# Minibinder design against Fusobacterium nucleatum FabZ

The target is FabZ, the 3-hydroxyacyl-[acyl-carrier-protein] dehydratase of Fusobacterium nucleatum subsp. nucleatum.

Target sequence: MLDILEIMKRIPHRYPFLLVDRILEMDKEAQIIKGKKNVTMNEEFFNGHFPGHPIMPGVLIIEGMAQCLGVMVMENFPGKVPYFAAIENAKFKNPVKPGDTLIYDVKVDKVKRNFVKATGKTYVDDAVVAEASFTFVIADM

The starting binder has 63 residues in three helices: GSSPADEFNNDFDFLQAIHLFTYARANKEKRDKYMKKIKKIAKKLKKKGLYSFYRILKALLKS

The two are predicted to dock like this:
């Protein structure tokens, strides 16, 4: 289990778009990582999304899954950063609201040189709220 | 279903802008280049009618 200070050592993301609060499980042999984020009314992205009806933008749920993956994989690429190359098969099954706790569940599908392909699902109360596959390219800043 | 999830505007451009902002804060040498790209993305999002995302990027550009 990794706390926020350990997460901040591994990925460069910071306020207001550091979207992983804790790592719950990391298995480097199976290449699976689980993390969590508490979603609060104080999130910057609830300004305007939507007035009187706060719903977390779906693309930021995908970003949270990707940051969670980065905590596991970026130690193998010191001094480098991830860039999105592709997002595929994104589905958003239930809205995410203030008071929800997101559980990110992400696995690496393939690593080839500096490309990482992964698939993730995100849960609230054991129900899938989002899923996607995505590809990072890891390169210099 | 996937339809309501699709309506949350799964926009790759916005994710790219969030990453560019993160890297602009970490790399002063490339900050101006990344901020210019974020500005272009913000205009594109506004043209698409994605005003909440545009507003978020506009606030980031002021910081």
């Amino acid at each position: 289990m990794l706390d926020i200070l350990e997460i901040m050592k591994r990925i460069p993301h910071r306020y207001p778009f550091l979207l992983v609060d804790r790592i719950l499980e990391m298995d480097k042999e199976a290449q699976i990582i689980k993390g969590k984020k508490n979603v609060t009314m104080n999130e910057e992205f609830f300004n305007g999304h939507f007035p009187g009806h706060p719903i977390m933008p779906g693309v930021l749920i995908i970003e949270g899954m990707a940051q969670c993956l980065g905590v596991m994989v970026m130690e193998n690429f010191p001094g480098k950063v991830p860039y999105f190359a592709a997002i595929e098969n994104a589905k958003f099954k239930n809205p995410v609201k203030p008071g929800d706790t997101l559980i990110y569940d992400v696995k690496v599908d393939k690593v080839k040189r500096n490309f990482v392909k992964a698939t993730g699902k995100t849960y609230v109360d054991d129900a899938v709220v989002a899923e996607a596959s995505f590809t990072f390219v890891i390169a210099d800043m | 279903g996937s339809s309501p999830a699709d309506e949350f505007n799964n926009d790759f451009d916005f994710l790219q802008a969030i990453h560019l902002f993160t890297y602009a804060r970490a790399n002063k040498e490339k900050r101006d280049k990344y901020m210019k790209k974020i500005k272009k993305i913000a205009k594109k999002l506004k043209k698409k009618g994605l005003y909440s995302f545009y507003r978020i990027l506009k606030a980031l550009l002021k910081s």

The site on the target combines a helix bearing V59 and E63, a strand running through Y83, F84 and I87, and loops carrying H13, F17 and H49. The binder meets it mainly with helices 1 and 3. All structures and binding outcomes here are computational predictions, not experimental observations. Each candidate is made from the best design so far, called the parent.

## S52H

With S52H, predicted binding stays about where it is, and the parent is kept. In helix 3, serine rests against target H49, and histidine reaches target F50 as well. Contacts elsewhere are both gained and lost, which may leave little net difference.

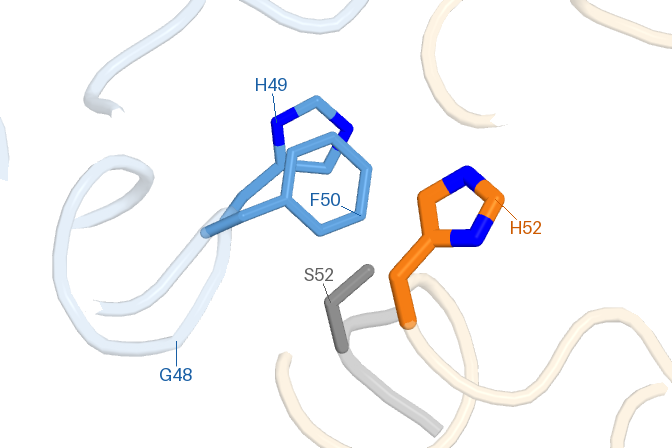
S52H near target G48, H49 and F50, with the old side chain gray, the new one orange and target residues blue. Dashes in these pictures mark polar contacts in a single prediction; the discussion ignores those that don't recur across predictions.

## D11V

The D11V variant is predicted to bind much like the parent and is not carried forward. The helix 1 aspartate only grazes target V59, whereas valine packs against it. However, the binder shifts and trades other contacts, possibly cancelling any benefit of the nonpolar pairing.

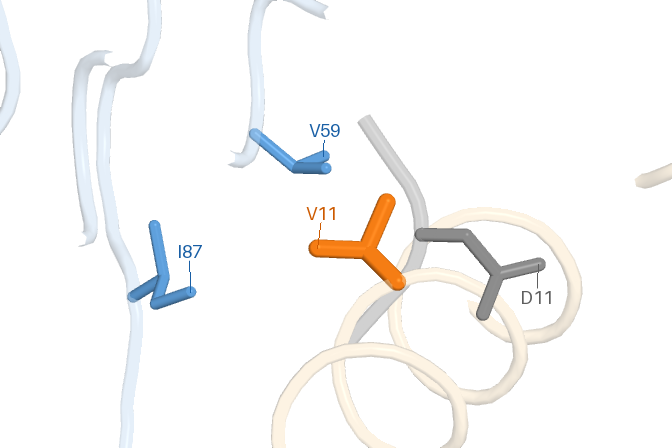
D11V beside target V59 and I87.

## F8N+T22I+A26Q

Versus the parent, F8N+T22I+A26Q binds better in the model and becomes the new parent. All the changes lie in helix 1. Binder N8 gives up the phenylalanine's contacts with target I55, F92 and P95. Position 22 moves from target P12 and H13 to H13 and F17, an aromatic neighbor suited to isoleucine. Binder Q26 stays against target M141 and adds a hydrogen bond to the target's P12 backbone. The gains may outweigh the lost ring, but no change can be credited individually.

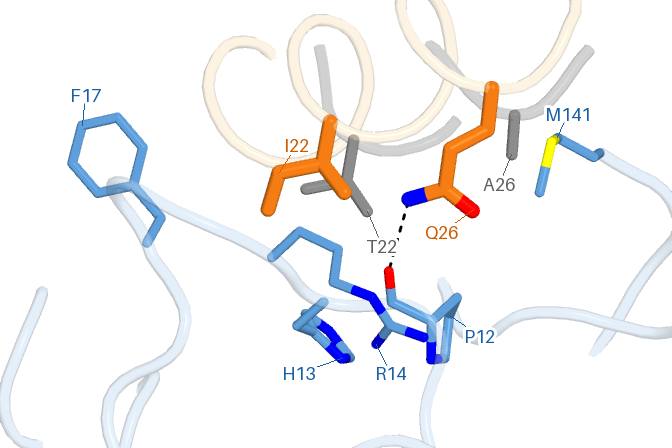
T22I and A26Q with target P12, H13, R14, F17 and M141.

## Q16N

The predicted effect of Q16N on affinity is detrimental, so the parent stands. Binder Q16, in helix 1, hydrogen-bonds to the backbone of target F84. Asparagine carries the same amide on a shorter arm, but this candidate cannot be placed reliably on the target, leaving the cause unclear.

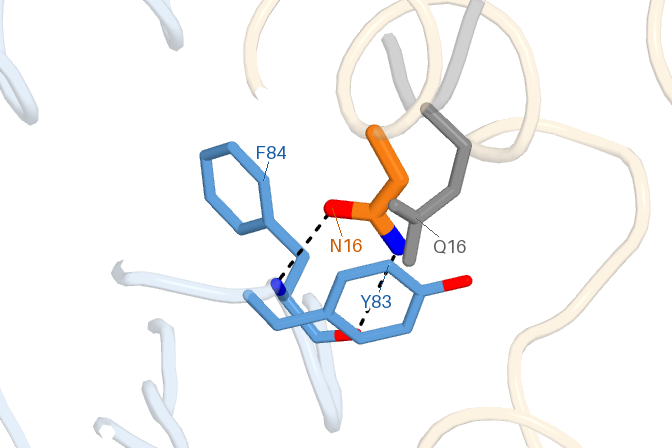
Q16N near target Y83 and F84.

## D11W

With D11W, predicted binding goes up slightly, and the change is kept. In this parent, the aspartate touches only target V59. Tryptophan spreads across target V59, I87, A90 and F92. A broad ring plausibly suits this hydrophobic patch, covering surface that the earlier valine does not reach.

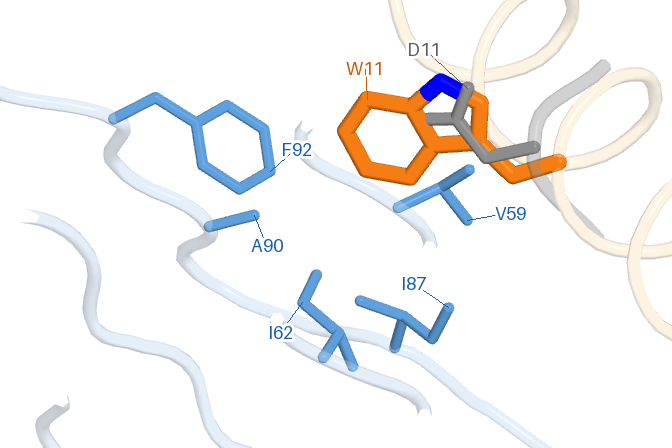
D11W with target V59, I62, I87, A90 and F92.

## Q16N+H19Y+A59R

The Q16N+H19Y+A59R variant is a weaker predicted binder than the parent and is dropped. Binder Q16 has no stable contact in this parent, while N16 meets target Y83 and hydrogen-bonds to the F84 backbone. Nearby, binder Y19 keeps the histidine's hydrogen bond to target E63 and adds packing against H13, P82 and Y83. In helix 3, R59 forms a salt bridge with target E44, where alanine only brushes N47.

Against these gains, binder Y23, R25 and Q26 lose contacts with target P12, Y15 and M141, respectively. The far end of helix 1 may sit less well, though no single change can be blamed.

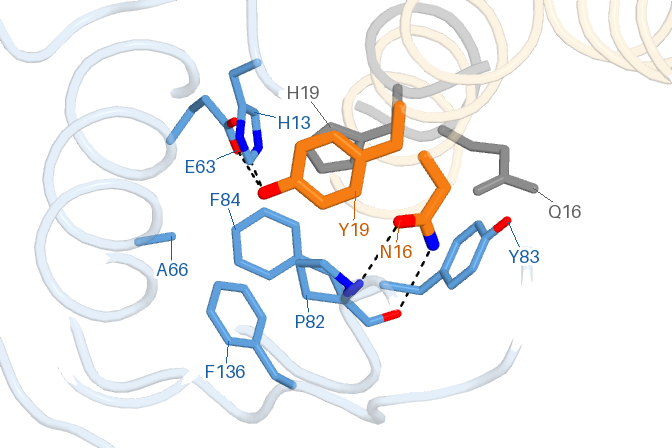
H19Y and Q16N among target residues including H13, E63, Y83 and F84.

## F12V+I18V+H19L+I56V

Versus the parent, F12V+I18V+H19L+I56V is computed to bind far worse and is discarded. In the parent, F12 covers target A85, A86 and I87, I18 meets target F17, and I56 meets target F45. Valine shrinks each of these side chains, and leucine cannot reproduce binder H19's hydrogen bond to target E63. Losing both bulk and polar pairing may be responsible, but no dependable bound structure emerges to check this.

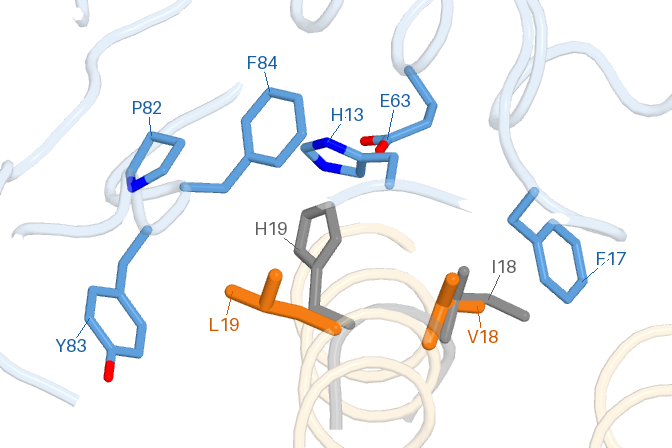
H19L and I18V with target residues including H13, F17, E63 and F84.

## S52W+A59R

The expected effect of S52W+A59R on affinity is beneficial, and both changes join the parent. Binder S52 touches target H49 and F50. Tryptophan instead lies against target F45, G48, H49 and P57 and hydrogen-bonds to the N47 backbone. Binder R59 again pairs its positive charge with target E44 and also bonds to the N47 backbone. Together they appear to anchor helix 3, although their separate shares are unknown.

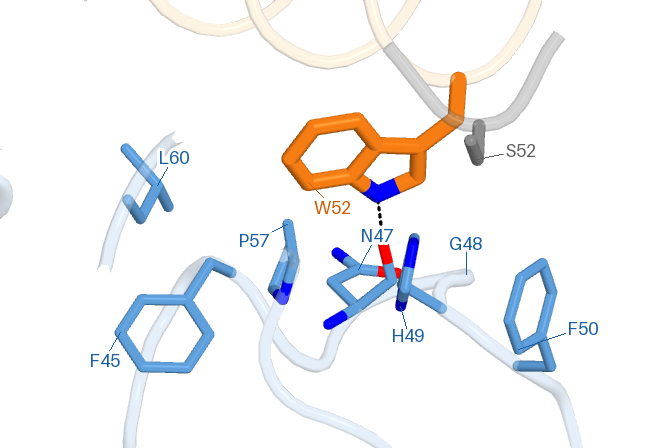
S52W among target residues including F45, N47, H49 and P57.

## P4K+H19Y

With P4K+H19Y, modelled binding goes down, and neither change is kept. At the start of helix 1, proline has no lasting contact and lysine only skims target A90. Binder Y19 retains the histidine's contacts with target E63 and F84, adding a hydrogen bond to H13 and packing against P82 and F136. Binder I56 loses target F17, but the contacts do not clearly explain the decline.

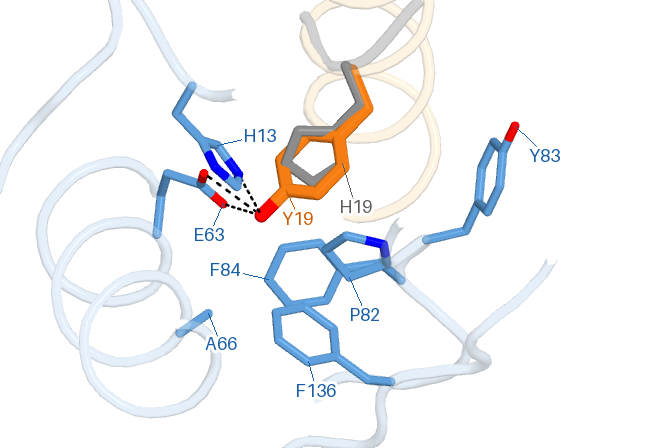
H19Y with target residues including H13, E63, P82, F84 and F136.

## N8Y+Q16N+H19Y+L20Y

The N8Y+Q16N+H19Y+L20Y variant is a stronger predicted binder than the parent and replaces it. Binder Y8 exchanges the asparagine's hydrogen bond to the target's I87 backbone for bonds to the N89 and A90 backbone, and packs along I87, E88 and A90. Binder N16 gains a bond to the backbone of target F84, and Y19 bonds to target H13 as well as E63. Binder Y20 rests on target Y83, which leucine hardly reaches.

Q16N and H19Y also occur in earlier, weaker candidates. They may need the tyrosines at 8 and 20 to be useful, or those tyrosines may simply outweigh their cost.

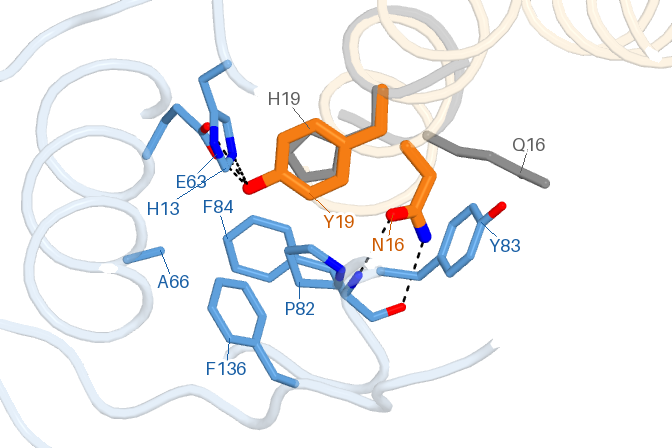
H19Y and Q16N beside target residues including H13, E63, P82, Y83 and F84.

## E7W+N9E

Versus the parent, E7W+N9E is predicted to bind worse and is set aside. Neither helix 1 position engages the target steadily, before or after. Binder Y19 loses its hydrogen bond to target H13, while small contacts appear elsewhere. A tryptophan with no target surface to cover may be a liability, but the cause is uncertain.

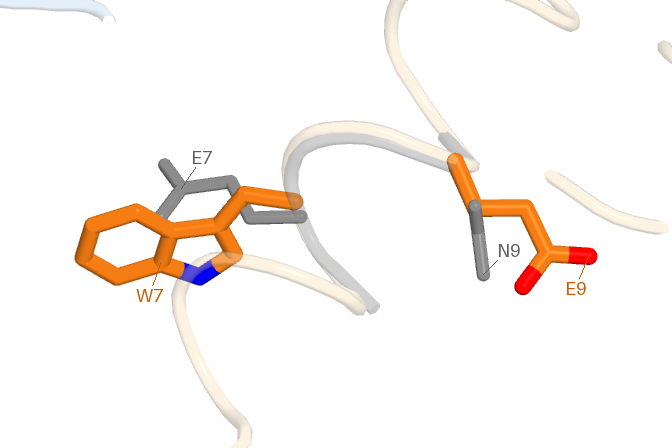
E7W and N9E, with no target residue close enough to draw.

## F12A+N27D

The computed effect of F12A+N27D on affinity is slightly beneficial, and the pair is carried forward. Binder F12 packs against target F84 and I87, which alanine scarcely touches. Loop position 27 contacts target M141 with either side chain. The contacts do not account for the small gain, but the ring at 12 appears dispensable in this parent.

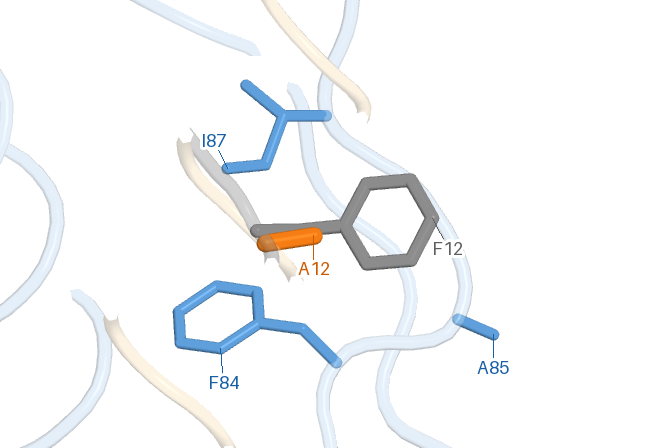
F12A near target F84, A85 and I87.

## N9E+D32K

With N9E+D32K, predicted binding goes up, making this the new parent. Neither position 9 nor position 32, in helix 2, holds a target contact in either design. An effect on overall electrostatics or helix stability is possible. Because N9E also occurs in a weaker candidate, its own contribution remains unresolved.

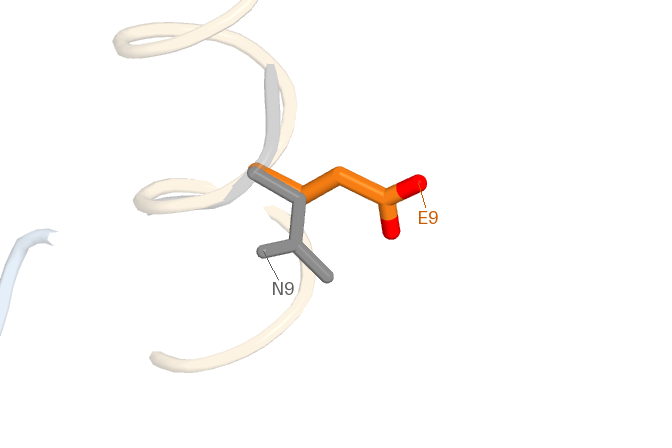
N9E, with no target residue near enough to show.

## Y23M

The Y23M variant is a weaker binder than the parent in the model, so tyrosine stays. Late in helix 1, Y23 packs against target V81, Y83 and M141 and hydrogen-bonds to the P82 backbone. Methionine retains only target V81, and binder Y19 also loses its hold on target E63. The ring and hydroxyl probably help seat this part of the helix.

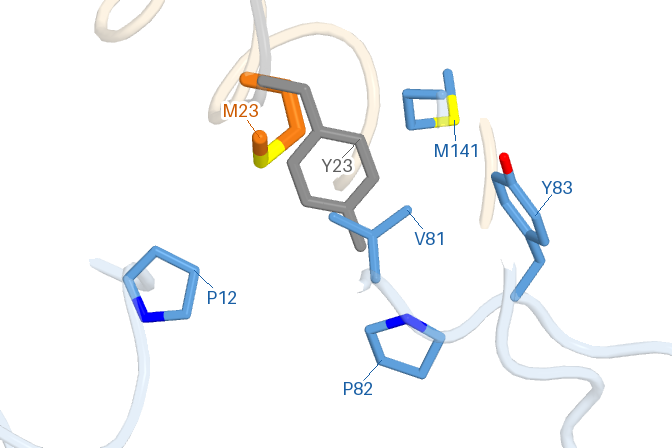
Y23M with target P12, V81, P82, Y83 and M141.

## N16V+I18L+Y20V

Versus the parent, N16V+I18L+Y20V is expected to bind far worse and is not adopted. Valine lacks the amide through which binder N16 bonds to the backbone of target F84, and the ring that Y20 lays against target Y83. Leucine reshapes the side chain facing target F17. Valine also tends to disfavor helices. Any of these could matter, but the model finds no trustworthy arrangement of the complex.

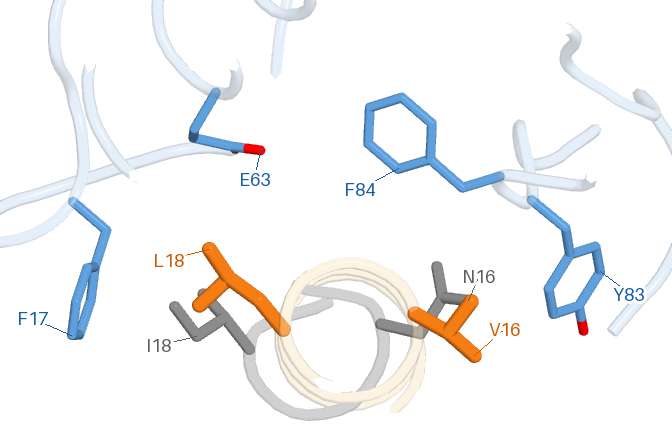
N16V and I18L with target F17, E63, Y83 and F84.

## Final design

The best design is the candidate made with N9E+D32K, which is predicted to bind far better than the start and has a confidently modelled interface. Relative to the start, it carries F8Y+N9E+D11W+F12A+Q16N+H19Y+L20Y+T22I+A26Q+N27D+D32K+S52W+A59R.

Final sequence: GSSPADEYENWADFLNAIYYFIYARQDKEKRKKYMKKIKKIAKKLKKKGLYWFYRILKRLLKS

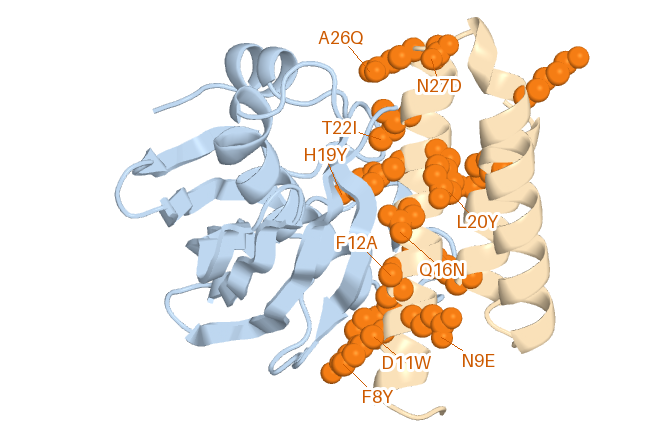
The final complex, with the target pale blue, the binder pale orange and side chains that differ from the start as orange spheres.

## What the predictions favor

On helix 1, the predictions favor broad hydrophobic coverage combined with hydrogen bonds. Binder W11 covers the patch around target V59, I87 and F92, with F14 and L15 also meeting V59. Binder I18 and I22 supply nonpolar packing against the target's P12 to F17 stretch. Binder Y8, N16 and Y23 bond to target backbone, Y19 bonds to target E63, and Y20 lies on target Y83. Single changes support W11 and Y23, whereas Y8, N16, Y19 and Y20 are favored only as a group.

On helix 3, the favored pairing is a large aromatic at 52, against target F45, H49 and P57, and a positive side chain at 59, opposite target E44. Nonpolar residues at binder positions 56 and 60 cover target F17.

The predictions argue against trading binder Y23 for methionine, shortening Q16 in isolation, or stripping bulk and hydrogen-bonding groups from several interface positions at once. Extra contacts alone do not ensure better predicted binding.